Editing a minibinder against a putative small heat shock protein from Staphylococcus

The starting design was a 64-residue minibinder with three helices and a short strand. The strand paired with a strand of the target, a putative staphylococcal small heat shock protein, while the helices gathered around a leucine-rich target helix. Nothing here was measured: the complexes were predicted, and every effect on binding was judged from those models.

Target sequence: MIQNTSNLPQDLLEGLLSDHHEFKVNVYQSDNQYTVEAELPGYQKEHISINYEDKTLTITAKHSDAQQDDMTYLIKERSTDEQSRQFIFKNIDTNAIKATMDDGILSVILPIKQTKTQISID

Starting design: GNSEEFLSREELMRRLRILALEYLYKKNGGVVSIGMKQFREMADRMPYETLLSLVKQFEKELKQ

Predicted starting complex, target first:
């Protein structure tokens, strides 16, 4: 008898966590905000798209280099393809999201919504 | 059937991607990320019926 299948949802999830083909990131929380640092050397900011919608941050970077038709890569470790990563961040003050790029690092700052209310004693 | 209640493959893939992210967020207890190319490559190899089945399974798991 053949034990025939892995759990298909689990197989998909495990594959998605093995992130081999996209730009590398650090994500950290400090001072009531999240920060995403994305390594995007050689990408122009005009070719980087950042969207936050439905609790999901999407960063897409497109390479715009013109390639010569008679070129053959002998070693190719850097991607020339469009790269895109999606992150789930909840409870974000979406009007306050900011992004900067410096030295090939894109930094996206996602402030967390303030929920504190001062309560007065009569 | 032909078309009327047929969700496009693209729409199934979009729903599956979002559902998988939500499931991972719930399981991880916080921020998670996926690569869009990695998701696309895995999903492109799946028959339509498999995509539909996965969407329904994740929807059931998340309806708690």
């Amino acid at each position: 008898m053949i034990q025939n299948t892995s759990n298909l949802p689990q197989d998909l999830l495990e594959g998605l966590l093995s992130d081999h083909h996209e730009f590398k990131v650090n994500v950290y929380q400090s001072d009531n905000q999240y920060t995403v640092e994305a390594e995007l050397p050689g990408y122009q900011k005009e070719h980087i798209s950042i969207n936050y919608e439905d609790k999901t941050l999407t960063i897409t970077a497109k390479h715009s280099d013109a390639q010569q038709d008679d070129m053959t890569y002998l070693i190719k470790e850097r991607s020339t393809d469009e790269q895109s990563r999606q992150f789930i961040f909840k409870n974000i003050d979406t009007n306050a999201i900011k992004a900067t790029m410096d030295d090939g690092i894109l930094s996206v700052i996602l402030p967390i919504k303030q929920t504190k209310t001062q309560i007065s004693i009569d | 059937g032909n078309s009327e209640e047929f969700l496009s493959r693209e729409e199934l893939m979009r729903r599956l991607r979002i559902l998988a992210l939500e499931y991972l967020y719930k399981k991880n207890g916080g921020v998670v990320s996926i690569g869009m190319k990695q998701f696309r490559e895995m999903a492109d190899r799946m028959p339509y019926e498999t995509l539909l089945s996965l969407v329904k399974q994740f929807e059931k798991e998340l309806k708690q």

Binder Val32, Ile34 and Met36 made backbone hydrogen bonds with target Ile88, Gln86 and Ser84, respectively. Binder Tyr23, Leu24, Ile34, Phe39, Met42, Leu54 and Phe58 covered the target's helical stretch from Pro9 to Leu17. Salt bridges joined binder Glu22 to target Lys90 and binder Lys37 to target Asp81. All edits below are to the binder, and each mutant was made from the running best and compared with it.

The first mutant, Y25V, shortened a tyrosine in the first helix that lay against target Ile88 and Lys90. Predicted affinity fell. Valine still reached Ile88 but not Lys90, and both the binder's Glu22 salt bridge and its Val32 backbone hydrogen bond disappeared. The long aromatic side chain probably helped hold this end of the strand pairing in place.

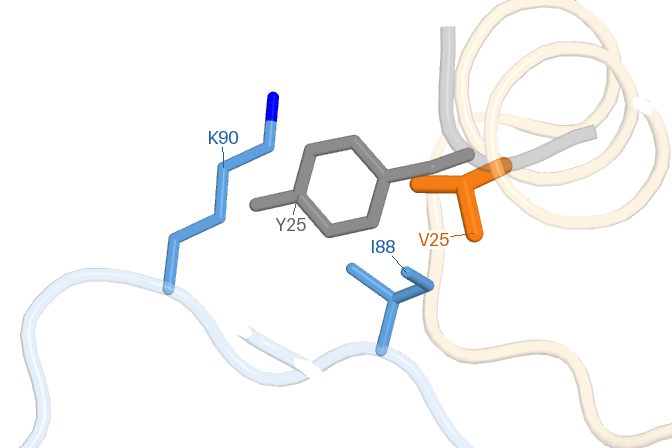
Y25V beside target Ile88 and Lys90, with the old side chain in gray, the new one in orange and target residues in blue. Dashes in these pictures mark polar contacts in a single prediction; the text follows the consensus of the predictions, so the two can differ.

L21F enlarged a leucine, also in the first helix, that rested on target Gln86. This mutant scored far below the running best. No reliable binding arrangement emerged, so there were no new contacts to interpret. A rigid ring may not fit where this helix meets the target strand.

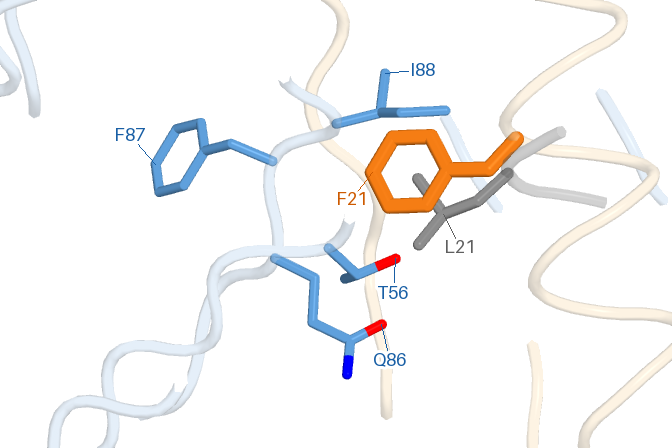
L21F with target Thr56, Gln86, Phe87 and Ile88.

M42R put a charge in the second helix, where methionine touched target Leu12 and Gly15. The edit was expected to reduce affinity. Arginine kept those contacts, but hydrogen bonds from binder Lys37 to target Glu22 and from binder Gln38 to target Gly15 were lost. A charged group likely sat poorly on this nonpolar patch and disturbed its neighbors.

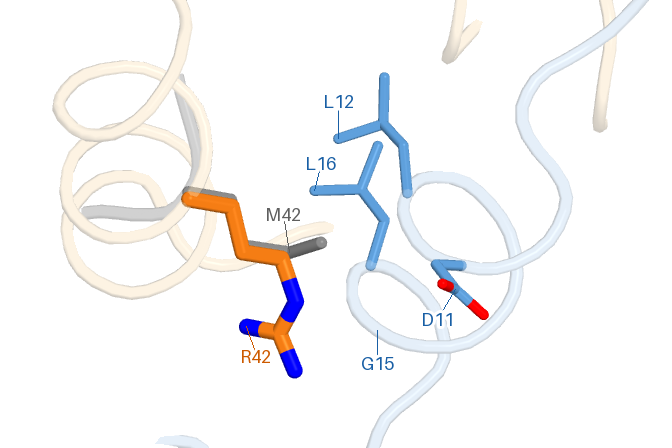
M42R with target Asp11, Leu12, Gly15 and Leu16.

L21F+E22D+M36F+L54I touched all three helices. On the target, the old leucines met Gln86 and Pro9, the glutamate met Ile88 and Lys90, and the methionine lay along Ser84 to Gln86. The combination was computed to be strongly unfavorable, and the model could not place the binder with confidence. L21F had done as much alone, so little could be learned about the other edits.

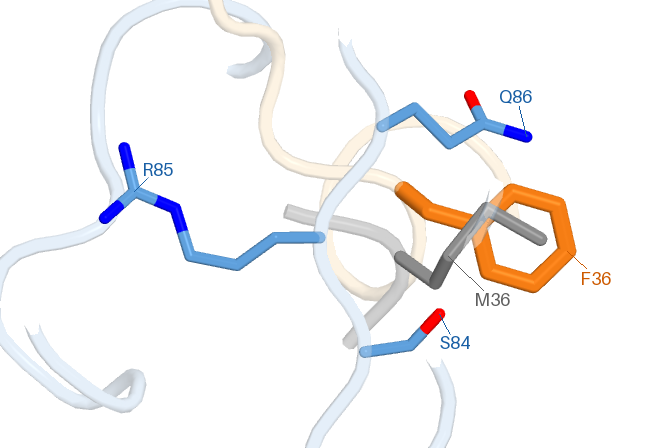
M36F with target Ser84, Arg85 and Gln86.

E41L replaced a glutamate in the second helix that had no lasting contact with the target. Predicted affinity was essentially unchanged. Leucine found no steady partner either, and a nonpolar side chain presumably offers little without a surface to bury against.

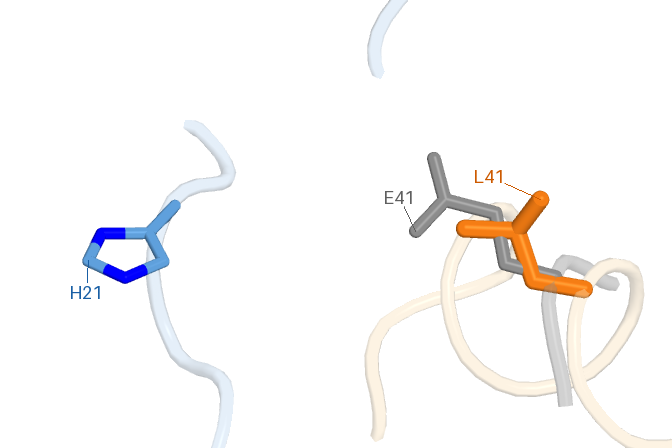
E41L with target His21.

I34Q made a strand position polar. The isoleucine had touched target Leu16 while its backbone bonded to target Gln86. Predicted affinity dropped sharply. Glutamine retained both interactions, but binder Ser33 and Gln38 lost hydrogen bonds to the target backbone, and binder Glu22 left target Ile88. Burying an amide against a leucine was probably costly, even with the contact preserved.

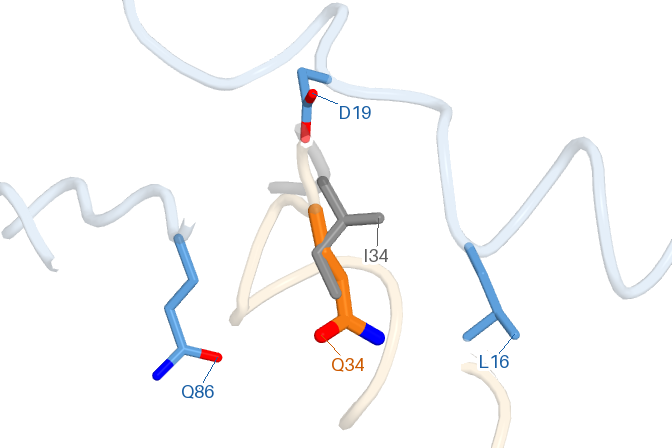
I34Q with target Leu16, Asp19 and Gln86.

V31P altered the loop leading into the binder's strand, where valine sat against target Tyr34 and Phe89. The mutant scored above the running best and took its place. Proline touched the same aromatic residues, so the contacts did not explain the gain. Its ring may have stiffened the loop in a shape suited to strand pairing.

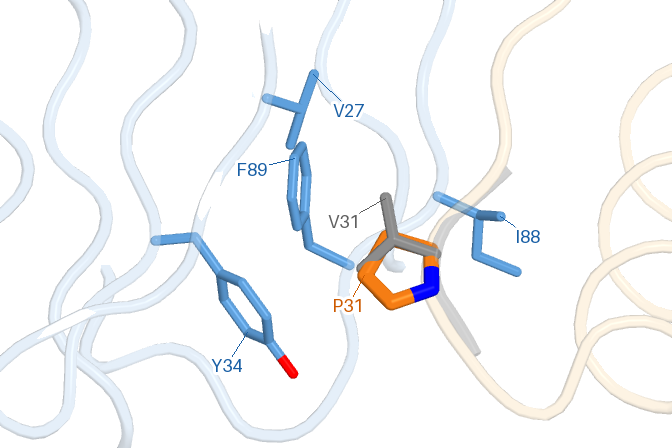
V31P with target Val27, Tyr34, Ile88 and Phe89.

M42I put a branched side chain in place of the methionine over target Leu12 and Gly15. It scored about level with the running best and was not kept. Isoleucine covered the same residues. Set beside the arginine result, this suggested that nonpolar character mattered more here than exact shape.

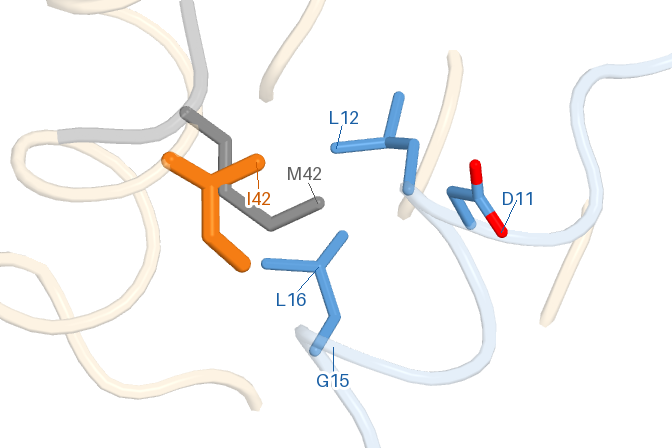
M42I with target Asp11, Leu12, Gly15 and Leu16.

G35S added a side chain at the end of the binder's strand, where glycine had made a backbone hydrogen bond to target Asp19. This edit was expected to enhance affinity and was carried forward with V31P. Serine traded that bond for a hydrogen bond and close contact with target Glu22. A small hydroxyl seemed well matched to this polar target loop.

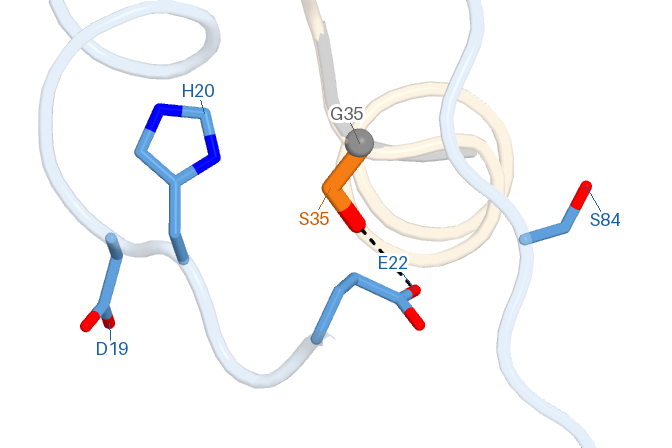
G35S with target Asp19, His20, Glu22 and Ser84.

L16Y+I34V+S35G+Q57T combined a return to glycine with changes at three other positions. Binder Leu16 had touched target Leu12, Ile34 target Leu16 and Gln86, and Ser35 target Glu22, while Gln57 only grazed target Asn7 to Pro9. Predicted affinity declined. Tyrosine and valine kept the old contacts, glycine went back to target Asp19, and threonine met target Leu8. Binder Phe58 came off target Pro9, though some contacts formed elsewhere. Undoing G35S plausibly contributed, but the edits could not be separated.

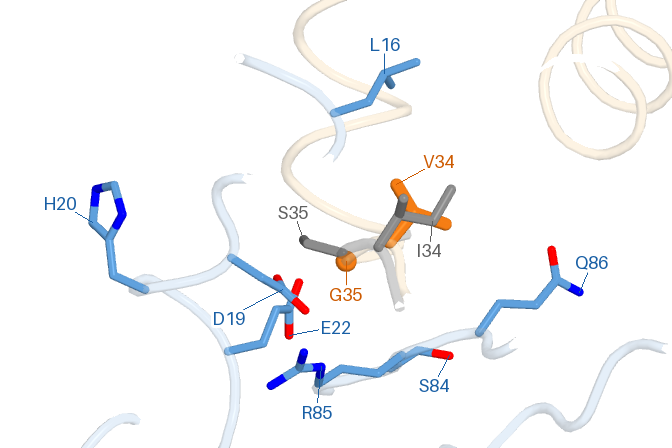
I34V and S35G with target Leu16, Asp19, His20, Glu22 and Ser84 to Gln86.

R17M+L21P+E22D+P31F changed the first helix and the loop after it. Arg17 had hydrogen-bonded to target Gln86, Leu21 lay on target Gln86 and Ile88, Glu22 paired with target Lys55 and Lys90, and Pro31 met target Tyr34 and Phe89. The mutant scored far lower, with no trustworthy model of the complex. A proline in mid-helix was a natural suspect because it interrupts backbone hydrogen bonding, although it was not tested alone.

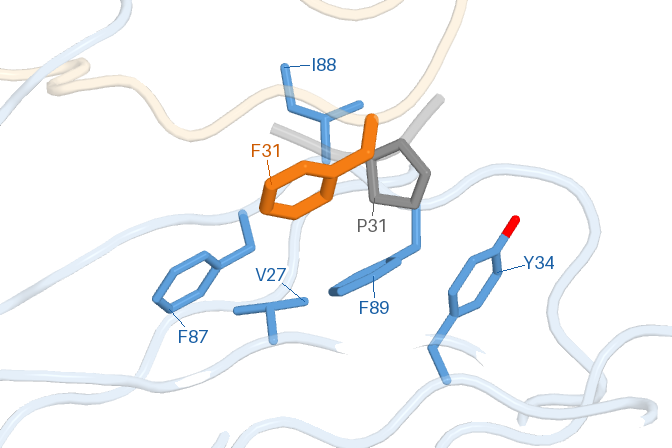
P31F with target Val27, Tyr34 and Phe87 to Phe89.

I18L+V32A+S33T+K63N paired two strand edits with two at helix positions lacking steady target contact. Val32 had bonded through its backbone to target Ile88. Ser33 had hydrogen-bonded to target Arg85 and the Gln86 backbone and touched Phe87. Predicted affinity rose, and all four edits entered the running best. Alanine kept the backbone bond, and threonine kept the Gln86 and Phe87 contacts but gave up Arg85. Leu18 brushed target Thr56 and Gln86, and Asn63 stayed clear. Binder Arg17 also settled against target Gln86, and Met42 against target Leu16. Threonine's preference for strands may have helped, but no single edit could be credited.

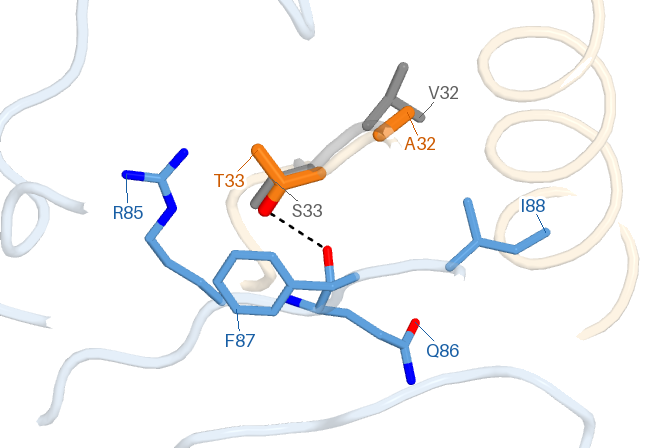
S33T and V32A with target Arg85, Gln86, Phe87 and Ile88.

K27A trimmed a lysine late in the first helix that made no consistent target contact. The computed effect was neutral, and the lysine stayed. Alanine made no such contact either, as would fit a position outside the working interface.

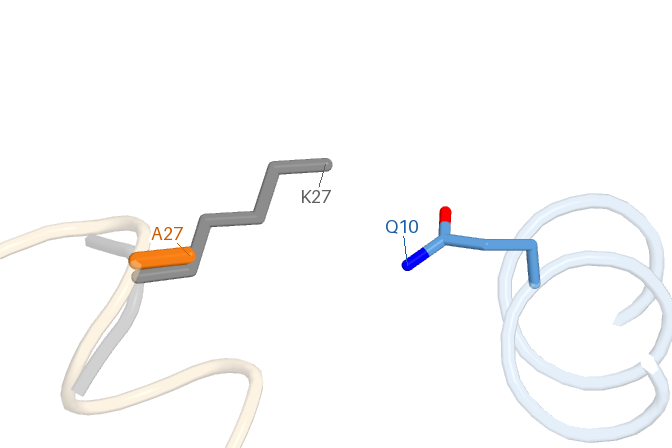
K27A with target Gln10.

M36T+M46L+L54V+F58E changed residues from the second helix through the third. On the target, Met36 had lain along Ser84 to Gln86, Met46 skimmed Leu12, Leu54 touched Leu8 and Pro9, and Phe58 covered Pro9, Leu12 and Leu13. The set was computed to be unfavorable. Threonine added hydrogen bonds to target Ser84 but no longer reached Arg85 or Gln86. Leu46 met target Pro9, valine kept the old contacts, and Glu58 turned to the backbone of target Asn7. Binder Leu24 lost target Leu13, and binder Gln38 and Phe39 lost target Leu16. The new contacts apparently could not make up for exposing these leucines, though the responsible edit remained uncertain.

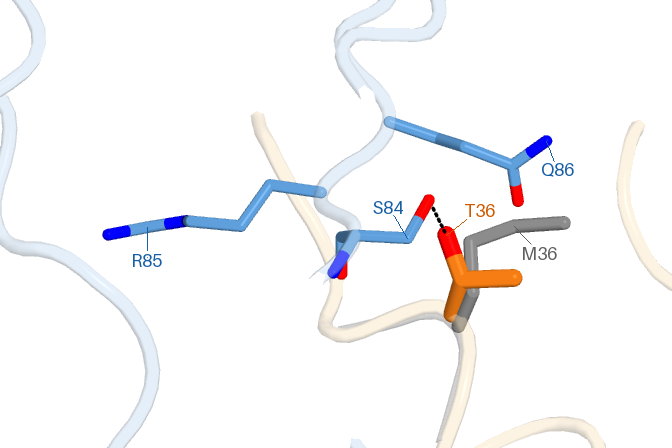
M36T with target Ser84, Arg85 and Gln86.

L24Y+A32I+S35L+Q57Y added bulk at four sites. Leu24 had touched target Leu13 and Leu17, Ala32 bonded to the target Ile88 backbone, Ser35 now rested on target His20 and Glu22, and Gln57 on target Pro9. Predicted affinity fell steeply. Tyr24 hydrogen-bonded to the target Pro9 backbone but left Leu17, Ile32 added side-chain contact with target Ile88, Leu35 moved to target His21 and Arg85, and Tyr57 stayed on Pro9. Binder Gln38 and Met42 both lost target Leu16. Together, the larger side chains may have pried the second helix away.

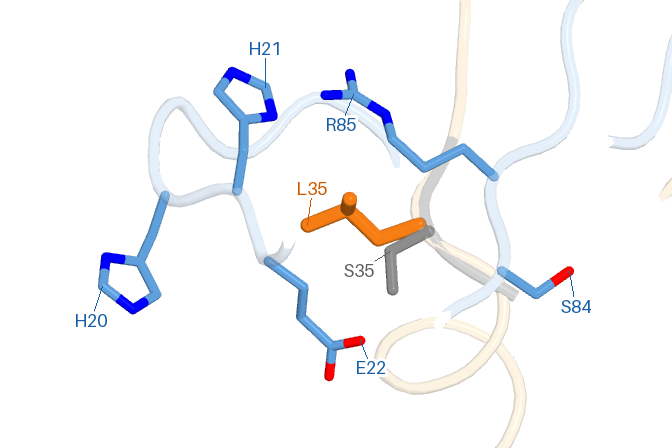
S35L with target His20, His21, Glu22, Ser84 and Arg85.

F39S removed a ring in the second helix that leaned on target Leu16. It scored below the running best. Serine hardly reached that leucine, binder Leu24 lost target Leu13, and binder Gln38 lost its bond to target Gly15, while new contacts appeared around target Asn7 and Leu8. The missing ring likely left a gap that loosened the fit around the target helix.

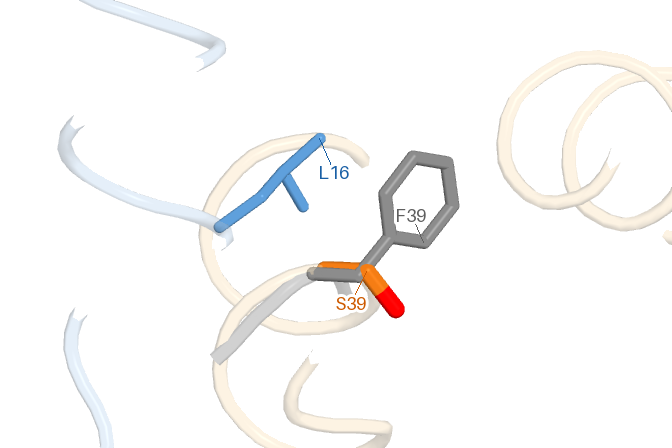
F39S with target Leu16.

Q57R lengthened and charged a side chain in the third helix that touched target Pro9. Predicted affinity held about steady, and the edit was not adopted. Arginine made the same contact, probably at an edge open enough to leave its charge in water.

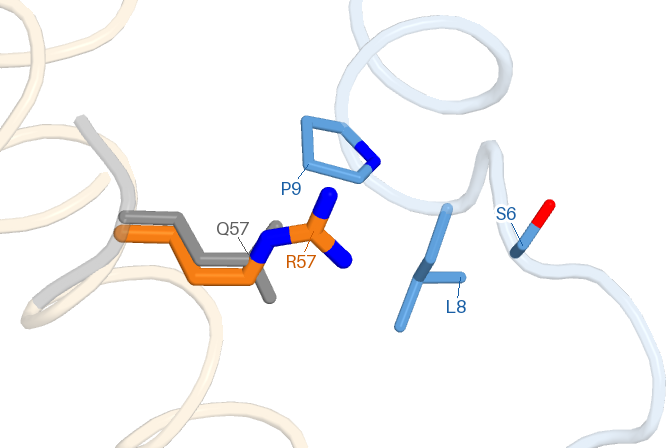
Q57R with target Ser6, Leu8 and Pro9.

L21S+E22D+K27D+K37M changed three residues in the first helix and one in the second. Leu21 had touched target Gln86 and Ile88, Glu22 target Ile88 and Lys90, and Lys37 target Asp81, while Lys27 had no steady partner. The mutant was expected to reduce affinity greatly. The binder shifted on the target. Ser21 kept only Ile88, Asp22 paired with target Lys55 and Lys90 but left Ile88, Asp27 grazed target Met1, and Met37 lost the salt bridge. Binder Arg17 came off target Gln86, and the Met36 backbone bond broke. Shrinking Leu21 may have unseated the helix, but the other edits could share the blame.

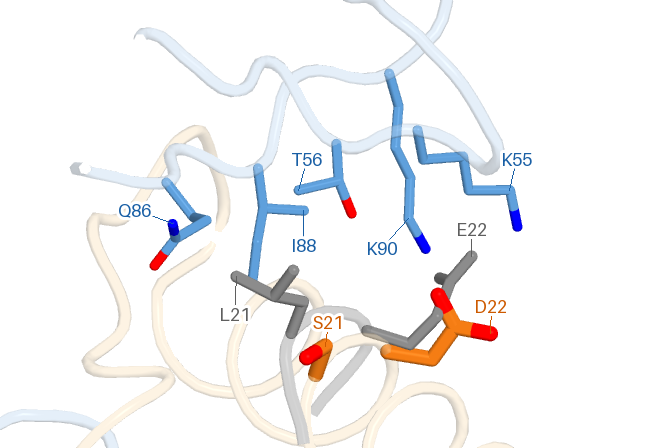
E22D and L21S with target Lys55, Thr56, Gln86, Ile88 and Lys90.

L24Y was then made alone, at the first-helix leucine lying on target Leu13 and Leu17. The edit was computed to be unfavorable, though less so than the combination that had included it. Tyrosine kept both contacts. Binder Arg14 gained a salt bridge to target Asp54 and binder Ile34 leaned on target Gln86, while binder Gln57 left target Pro9. These changes gave no clear explanation, but a larger, partly polar ring may suit this nonpolar site less well than leucine.

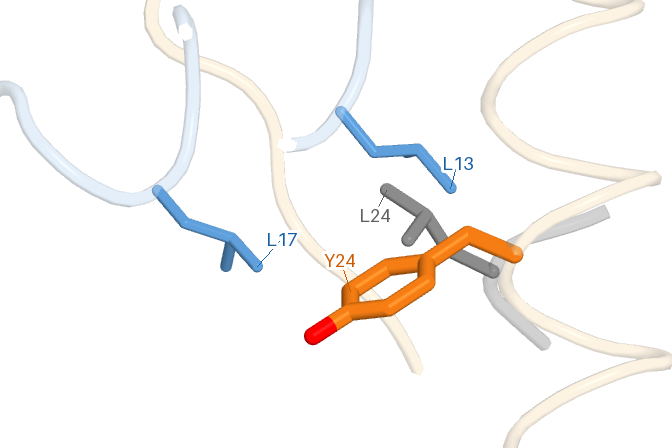
L24Y with target Leu13 and Leu17.

The best design overall carried I18L+V31P+V32A+S33T+G35S+K63N. It scored far above the starting design, and its interface was predicted with confidence.

Final design: GNSEEFLSREELMRRLRLLALEYLYKKNGGPATISMKQFREMADRMPYETLLSLVKQFEKELNQ

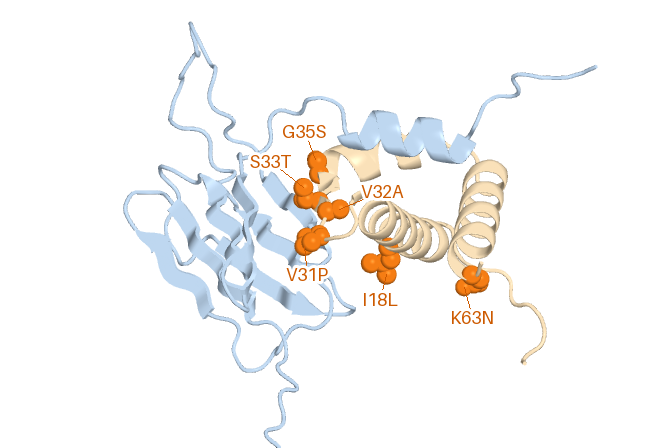
The whole final complex, with the target in pale blue, the binder in pale orange and side chains that differ from the start as orange spheres.

For this target, the predictions favor a binder that pairs its backbone with the strand from Ser84 to Ile88 and covers the leucine-rich helix beside it. Binder positions 32, 34 and 36 carry the pairing. Proline is favored at 31, against target Tyr34 and Phe89, and serine at 35, beside the polar loop holding target His20 and Glu22. Alanine at 32 and threonine at 33 are supported only as part of a group of edits.

Against the target helix, the models prefer nonpolar binder side chains: leucine at 24, isoleucine at 34, phenylalanine at 39, and methionine or isoleucine at 42. Against the target strand, they favor leucine at 21 and tyrosine at 25. Binder Arg17, Glu22, Lys37, Leu54 and Phe58 also contribute contacts, though none was tested alone. Binder positions 27, 41 and 57 tolerated the single edits tried, with no predicted gain.

The predictions argue against burying polar or charged groups on target Leu12 and Leu16, shrinking the binder's rings at 25 and 39, and putting aromatic bulk at 21 or 24. In these models, extra hydrogen bonds or salt bridges did not rescue mutants that disturbed the nonpolar fit or the strand pairing.